Side-chain edits to a minibinder against a Karelsulcia protein domain

A binder at this site had to cover aromatic and aliphatic side chains while accommodating the amides, charges and backbone groups lying among them. Burying nonpolar surface is generally favorable, but a polar group stripped of water needs a new partner. The target was the type I restriction enzyme R protein N-terminal domain-containing protein from Candidatus Karelsulcia muelleri, and the binder was a helical miniprotein of 78 residues. All structures and binding outcomes here were computed estimates of interface quality, untested by experiment.

Target sequence: MKYNFYYKYYNNNTYIYCIIRNKYYLFTKEEFIRQNILYHLIINKGYDISSIFVEKYFIFNKVKKRIDIIVYNKKKPYILIECKYSCIFSQKVFDQIIKYSFFIKSNYLIITNYINNLIFKIDKKNNRILFFNKIPNFKEKFFIKY

Starting binder sequence: MTEEEEKRLRKKAAEAQKLLSEILTDPSEKADEKFNELYQKYIKKAESSGGSSEDKIPLAAILAARAVFSFKRLKKKQ

Backbone model:
Amino acid sequence: MKYNFYYKYYNNNTYIYCIIRNKYYLFTKEEFIRQNILYHLIINKGYDISSIFVEKYFIFNKVKKRIDIIVYNKKKPYILIECKYSCIFSQKVFDQIIKYSFFIKSNYLIITNYINNLIFKIDKKNNRILFFNKIPNFKEKFFIKY
Amino acid sequence: MTEEEEKRLRKKAAEAQKLLSEILTDPSEKADEKFNELYQKYIKKAESSGGSSEDKIPLAAILAARAVFSFKRLKKKQ
Repeated sequence: MKYNFYYKYYNNNTYIYCIIRNKYYLFTKEEFIRQNILYHLIINKGYDISSIFVEKYFIFNKVKKRIDIIVYNKKKPYILIECKYSCIFSQKVFDQIIKYSFFIKSNYLIITNYINNLIFKIDKKNNRILFFNKIPNFKEKFFIKY
Repeated sequence: MTEEEEKRLRKKAAEAQKLLSEILTDPSEKADEKFNELYQKYIKKAESSGGSSEDKIPLAAILAARAVFSFKRLKKKQ
């Protein structure tokens, strides 16, 4: 429990604030997972809010599809993230995020349930899948030294 | 994360990469049988241990490799 979220209580329901979408959403375990990784990206990994999109829609094979979180770096897709409330991730989750990664062409893929972050990259050149223990930091900007 | 935790993750990642290499170098119709065999082995370990972290990386590697393999197979037929 690392982050202080904003909650709203209304008609016996709990809502959690999304700092990317600027709106309260019904509290669910998946929404909690989503907010946790969003705060982690911004606070601990230095990503700017404007580089992060939540529930991004796109057209794939004439069908409207959605990715939970997409992070951009230098105006290009950098990280795709799927949030799942599950102890063991299913084949369906991997099929989905990997298919989307070939279409969107991001550098990193993350599947998370809050407790476990599976962070990986498809190394197409060497026909390998690389796993990482940490989410990549936002690249350091050049600063004019004075 | 500690240096020891990073070493364990790298060791499990290396084990996963070895499994993937065996599958990906054999693109035959038997690839699905190999995926199923490896899946059954590692899902049983994960379920019996309550989903211990040691077995999550090999299982993730198998599922990811199968997803890549299946996607590439579909592109070839189109």

In the starting model, the binder's third helix lay against the target's helical residues Gln91, Phe94, Asp95, Ile98, Lys99 and Phe102, and reached its strand residues Leu118, Asn127 and Phe131. The first helix met target Arg128, Ile129 and Asn133, and the second met Ile88 in a target loop. Each step edited the reference, meaning the best design up to that point, and was compared with it. All edits were to the binder, and residues numbered 87 or above belong to the target.

Step 1 changed leucine 59 to aspartate in the third helix, and predicted affinity decreased sharply. Leu59 had only grazed target Ile88, yet the variant could not be placed on the target with confidence. A carboxylate beside that nonpolar side chain may have been costly to remove from water. The starting design remained the reference.

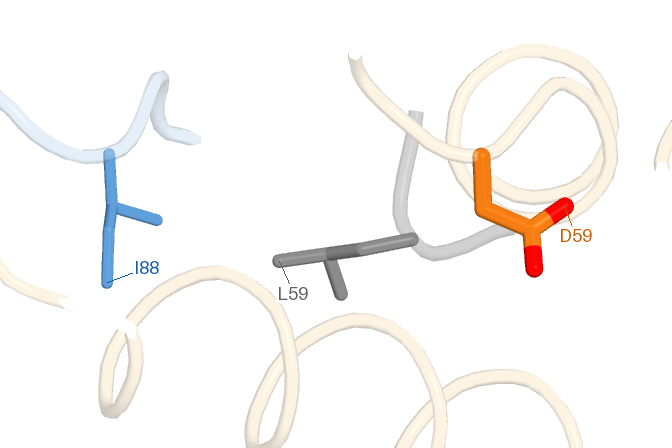
Leucine 59 to aspartate near target Ile88, overlaid on the earlier design's pose, with the old side chain gray, the new one orange and the target blue. Dashes in these pictures mark polar contacts in a single prediction; a bond that most other predictions lack is treated as absent in the text.

Step 2, serine 53 to lysine in the third helix, left predicted affinity about the same. Ser53 had no consistent partner, and the lysine only brushed target Asn116, probably staying mostly in solvent. Elsewhere, binder Leu20 gained contact with target Arg128 while binder Leu9 lost Asn133. The edit was not kept.

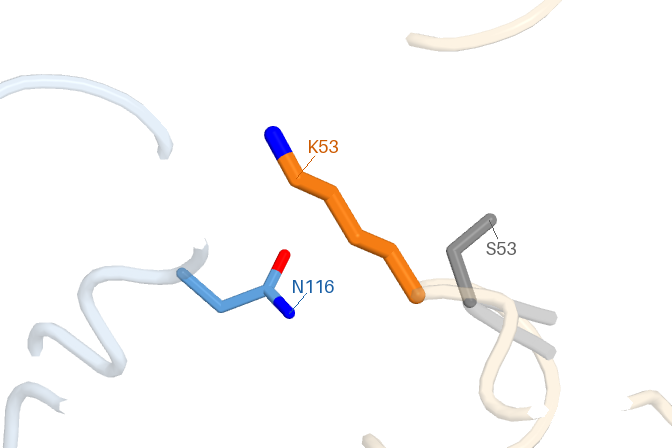
Serine 53 to lysine, shown with target Asn116.

Step 3 changed leucine 63 to glutamine in the middle of the third helix, and the design was predicted to bind more tightly. Leu63 had rested against target Gln91 and Phe94, with a hydrogen bond from its own backbone to Gln91. Glutamine preserved all of this and added a hydrogen bond to the backbone of target Phe89. Its methylene groups apparently maintained the packing while its amide satisfied a polar group in the adjoining loop. Binder Leu20 also met target Arg128, although that contact had brought no evident benefit in step 2. This design became the reference.

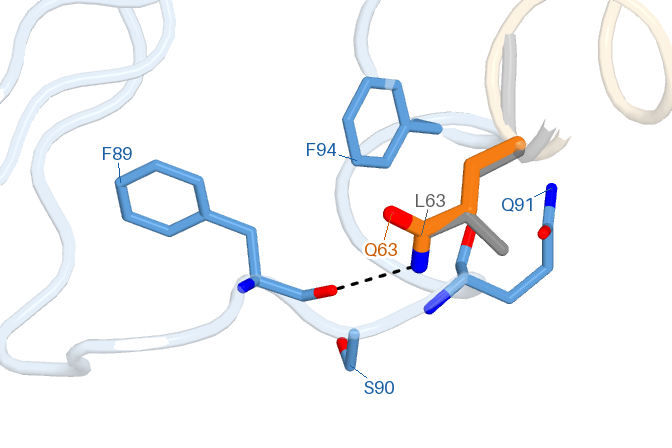
Leucine 63 to glutamine among target Phe89, Ser90, Gln91 and Phe94.

In step 4, alanine 46 to phenylalanine in the second helix made no appreciable difference to predicted affinity. The ring lay against target Ile88, which alanine had scarcely reached. Binder Ile43 already covered part of that residue, so further burial may have been worth little. Ala46 was retained.

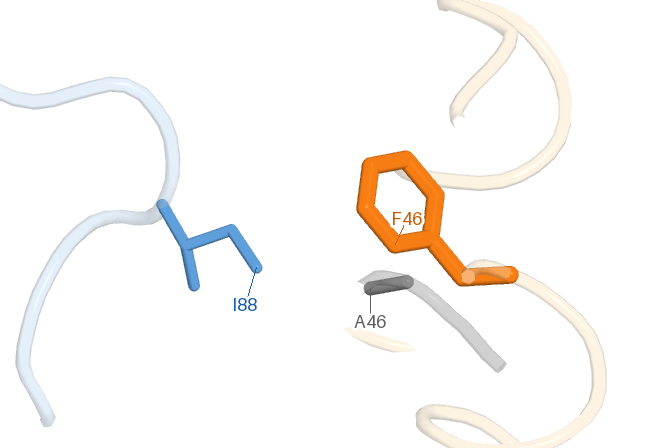
Alanine 46 to phenylalanine beside target Ile88.

Step 5 changed serine 53 to asparagine, and the variant was predicted to bind about as tightly as the reference. A glancing contact with target Asn116 became a hydrogen bond, while binder Leu20 lost contact with target Arg128. An exposed hydrogen bond largely replaces bonds to water, which could explain why asparagine did no better than serine or lysine here. The edit was dropped.

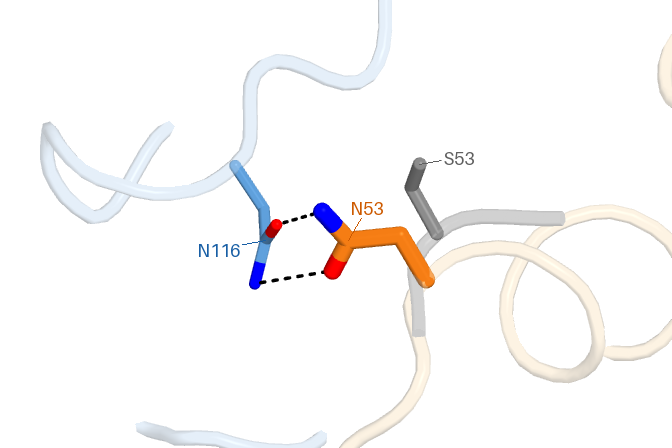
Serine 53 to asparagine, shown with target Asn116.

With leucine 24 to phenylalanine in step 6, predicted affinity was essentially unchanged. Leu24, in the first helix, had leaned on target Asn127, whereas the ring found no lasting partner. The contact between binder Leu20 and target Arg128 also disappeared, suggesting that neither contact with this polar stretch of strand contributed much. The reference stood.

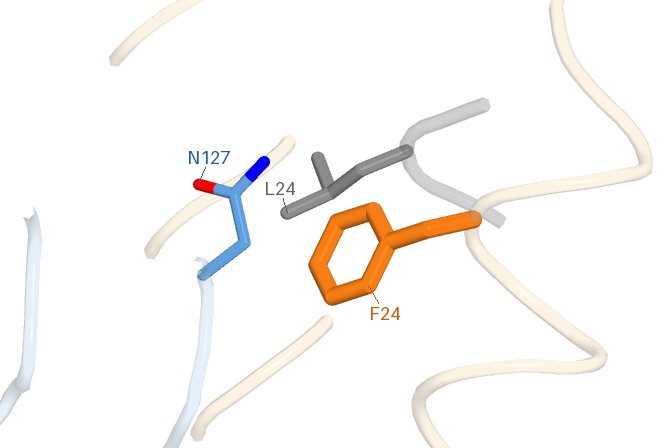
Leucine 24 to phenylalanine near target Asn127.

Step 7 combined leucine 59 to threonine, alanine 67 to phenylalanine and glutamine in place of phenylalanine 71, all in the third helix. The variant was predicted to bind far more weakly, and no reliable bound arrangement emerged. In the reference, Leu59 skimmed target Ile88, Ala67 fitted against Phe94, Asp95 and Ile98, and Phe71 lay on Lys99 and Phe102. Crowding from a ring where a methyl group had fitted was a plausible cause, but the edits were not tested separately. None was kept.

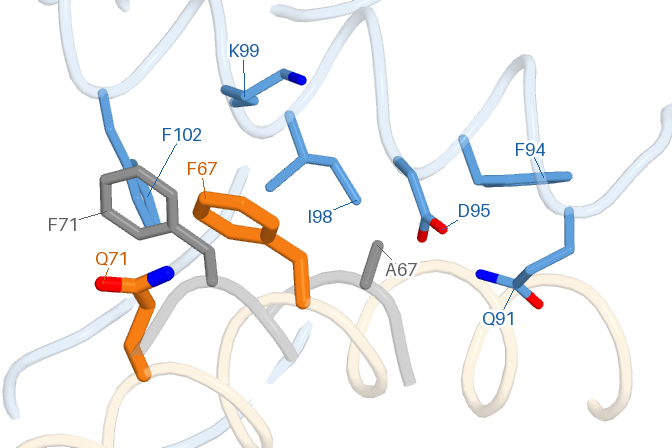
Alanine 67 to phenylalanine and phenylalanine 71 to glutamine, with target Gln91, Phe94, Asp95, Ile98, Lys99 and Phe102.

Step 8 changed isoleucine 43 to leucine, glutamine 63 to tyrosine and arginine 66 to glutamine, and predicted affinity decreased greatly. Ile43 had contacted target Ile88, Gln63 had hydrogen-bonded to the Phe89 backbone, and Arg66 had lain against Gln91. The variant's position was too uncertain to assign new contacts. Tyrosine may have been too bulky to reproduce the glutamine's bond, though either other edit could have contributed. All three were discarded.

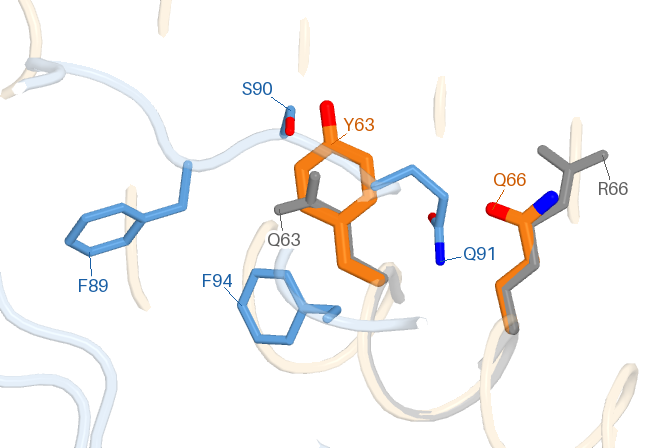
Glutamine 63 to tyrosine and arginine 66 to glutamine, with target Phe89, Ser90, Gln91 and Phe94.

After lysine 72 to arginine in step 9, predicted affinity held steady. Both side chains donated a hydrogen bond from the third helix to target Asn127, and both carry a positive charge, so they seemed interchangeable. Binder Ser53 also settled against target Asn116. Lys72 stayed in the reference.

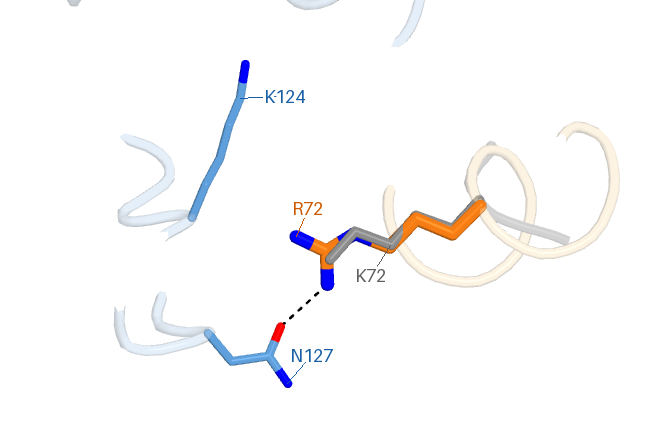
Lysine 72 to arginine near target Lys124 and Asn127.

Step 10 changed glutamine 17 to methionine in the first helix, with little effect on predicted affinity. Gln17 had lain against target Arg128 and hydrogen-bonded to the Ile129 backbone. Methionine gave up that bond and packed against both residues, while binder Leu20 lost Arg128 and Ile129 and binder Leu24 lost Asn127. The new nonpolar contact may have roughly balanced those losses. The edit was not carried forward.

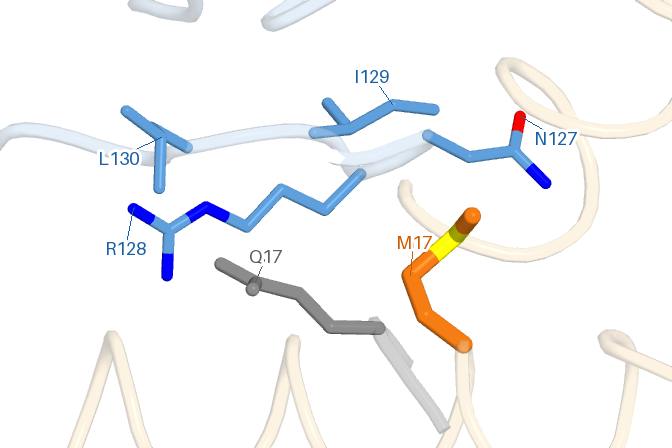
Glutamine 17 to methionine along target Asn127, Arg128, Ile129 and Leu130.

Step 11 brought together glycine 51 to lysine, isoleucine 57 to methionine and phenylalanine 71 to glutamine, and predicted binding was comparable to the reference. Lys51, in a loop, touched target Asn116 as lightly as glycine had. Met57 kept target Phe131 and also reached Leu118, and Gln71 rested on Lys99 and Phe102 as the ring had. Binder Ala60 lost Phe131, and binder Leu20 lost Arg128. The tolerance of Gln71 here pointed toward position 59 or 67 as the source of trouble in step 7. The reference was unchanged.

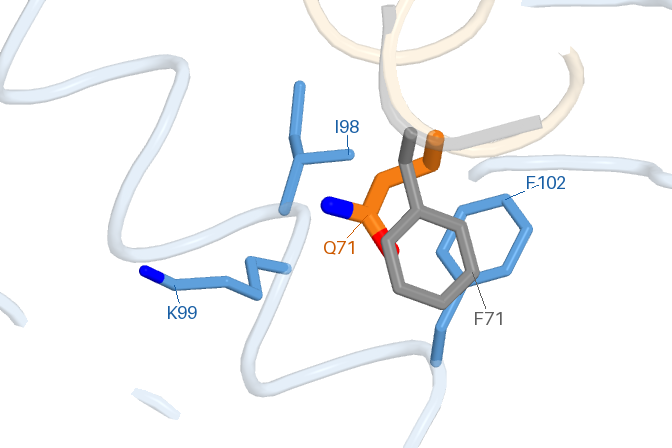
Phenylalanine 71 to glutamine, with target Ile98, Lys99 and Phe102.

Step 12 combined glutamine 17 to leucine, leucine 24 to valine and phenylalanine 71 to tyrosine, and predicted affinity increased. Leu17 packed against target Arg128 and Ile129 without the former backbone hydrogen bond, the shorter Val24 hardly reached Asn127, and Tyr71 stayed on Lys99 and Phe102. Binder Met1 gained target Phe132, while binder Leu20 lost Arg128 and binder Lys56 lost a hydrogen bond to the target's Cys87 backbone. Leucine may have suited the strand's nonpolar surface, and tyrosine a partly exposed spot beside a lysine, but no single edit could be credited. All three entered the new reference.

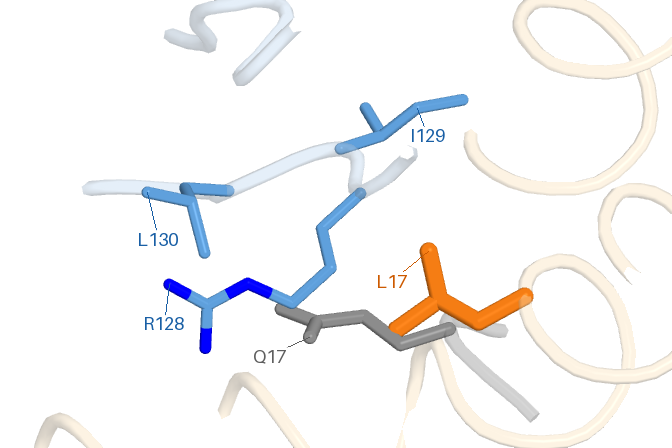
Glutamine 17 to leucine beside target Arg128, Ile129 and Leu130.

Step 13 made the edits leucine 9 to tyrosine, alanine 61 to aspartate and arginine 66 to tryptophan, giving a design predicted to bind much more weakly. In the reference, Leu9 in the first helix covered target Phe131 and Phe132, Ala61 sat against Phe131, and Arg66 against Gln91. No trustworthy complex was obtained for the variant. A charge pressed against the Phe131 ring was a likely liability, although the two large aromatics might also have clashed. The edits were set aside.

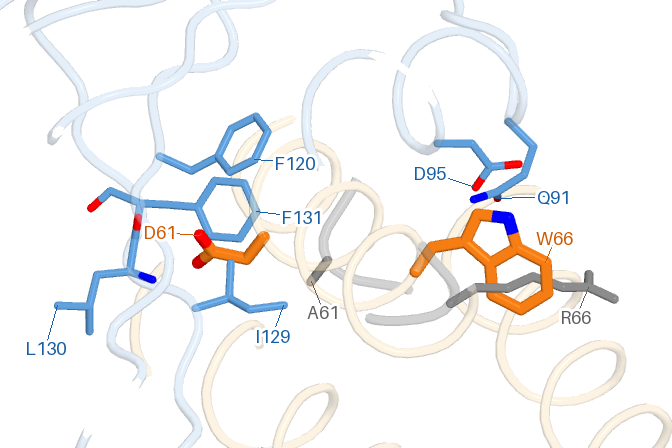
Arginine 66 to tryptophan and alanine 61 to aspartate, overlaid on the earlier design's pose, with target Gln91, Asp95, Phe120, Ile129, Leu130 and Phe131.

In step 14, serine 70 to arginine in the third helix left predicted affinity about where it was. Serine had no regular contact, and arginine formed a salt bridge with target Asp95. The attraction may have been offset by the cost of desolvating the charges and ordering a long side chain. Ser70 was retained.

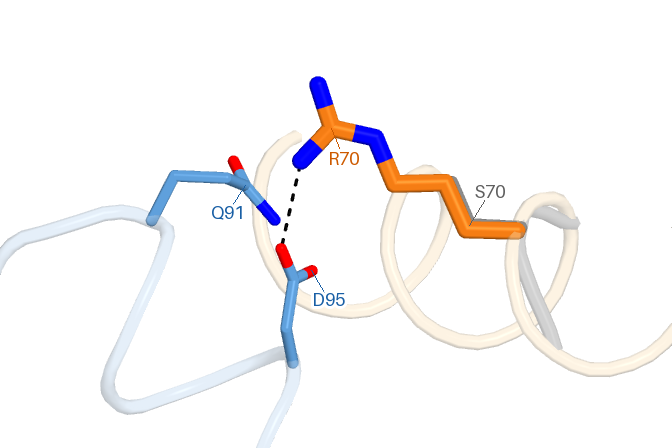
Serine 70 to arginine near target Gln91 and Asp95.

Step 15 changed threonine 25 to alanine in the first helix, and the variant was predicted to bind more tightly. Neither residue made a persistent contact with the target, so the contacts did not explain the gain. Alanine favors helices more than the beta-branched threonine does, and may have steadied the binder's fold. This design became the reference.

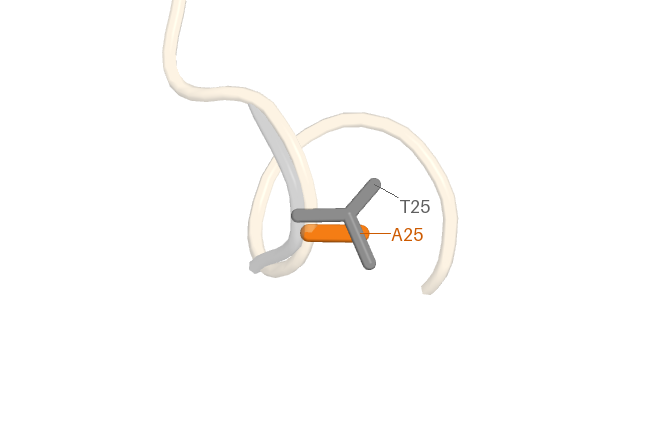
Threonine 25 to alanine, with no target residue near enough to be drawn.

Step 16 changed isoleucine 57 to leucine in the third helix, and predicted affinity decreased steeply. Both isomers contacted target Phe131, but binder Leu9 lost Phe131 and Phe132, and binder Met1 lost Phe132. Binder Lys56 regained its hydrogen bond to the target's Cys87 backbone. Since unbranched methionine had been tolerated alongside other edits in step 11, beta branching did not seem essential. Leucine's fork, farther from the backbone, may instead have displaced the binder's N-terminal region from the aromatic patch. Ile57 was kept.

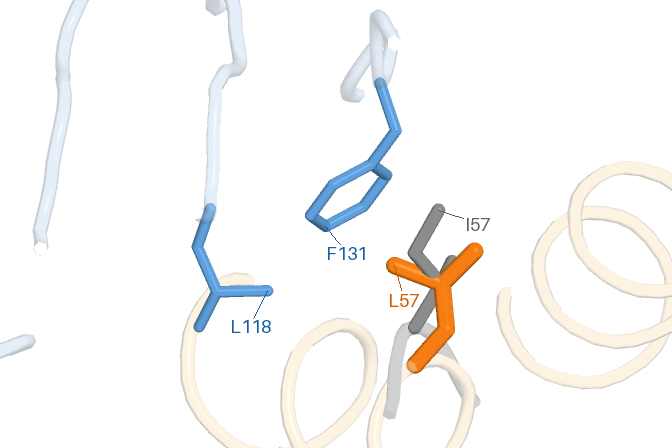
Isoleucine 57 to leucine, with target Leu118 and Phe131.

The best design overall came from step 15 and carried glutamine 17 to leucine, leucine 24 to valine, threonine 25 to alanine, leucine 63 to glutamine and phenylalanine 71 to tyrosine. It was predicted to bind far more tightly than the starting design, and its interface was modelled with confidence.

Final binder sequence: MTEEEEKRLRKKAAEALKLLSEIVADPSEKADEKFNELYQKYIKKAESSGGSSEDKIPLAAIQAARAVFSYKRLKKKQ

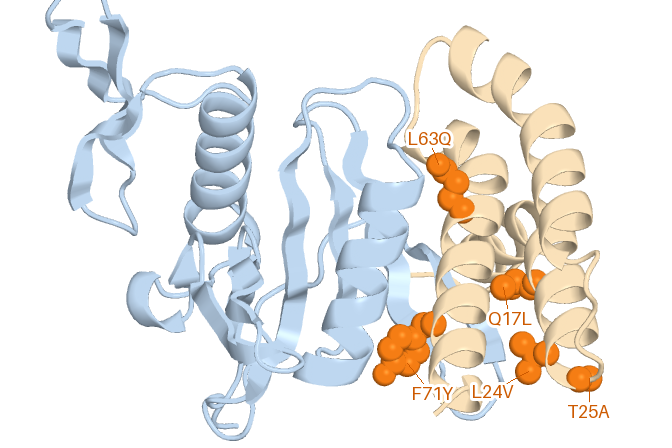
The whole final complex, with the target pale blue, the binder pale orange and the side chains that differ from the start as orange spheres.

The predictions favored an interface carried by the binder's third helix, with small side chains at Ala60, Ala61, Ala64 and Ala67 lying against target Phe94, Ile98, Leu118 and Phe131. Aliphatic binder residues surrounded them: Ile43 and Leu59 at target Ile88, Leu9 and Ile57 at Phe131, Leu17 at Ile129, and Val68 at Ile98 and Ile122. Binder Tyr71 covered target Lys99 and Phe102, and either lysine or arginine at position 72 served Asn127. The individually supported gains were glutamine at 63, which paired with the target's backbone while preserving packing, and alanine at 25, away from the interface.

The predictions disfavored aspartate at 59 and leucine at 57. On the weaker evidence of combined edits, they also cautioned against a charge at 61 and aromatic bulk at 63 or 67. An added hydrogen bond from position 53, a salt bridge from 70 and a larger side chain at 46 each brought no clear gain in predicted affinity.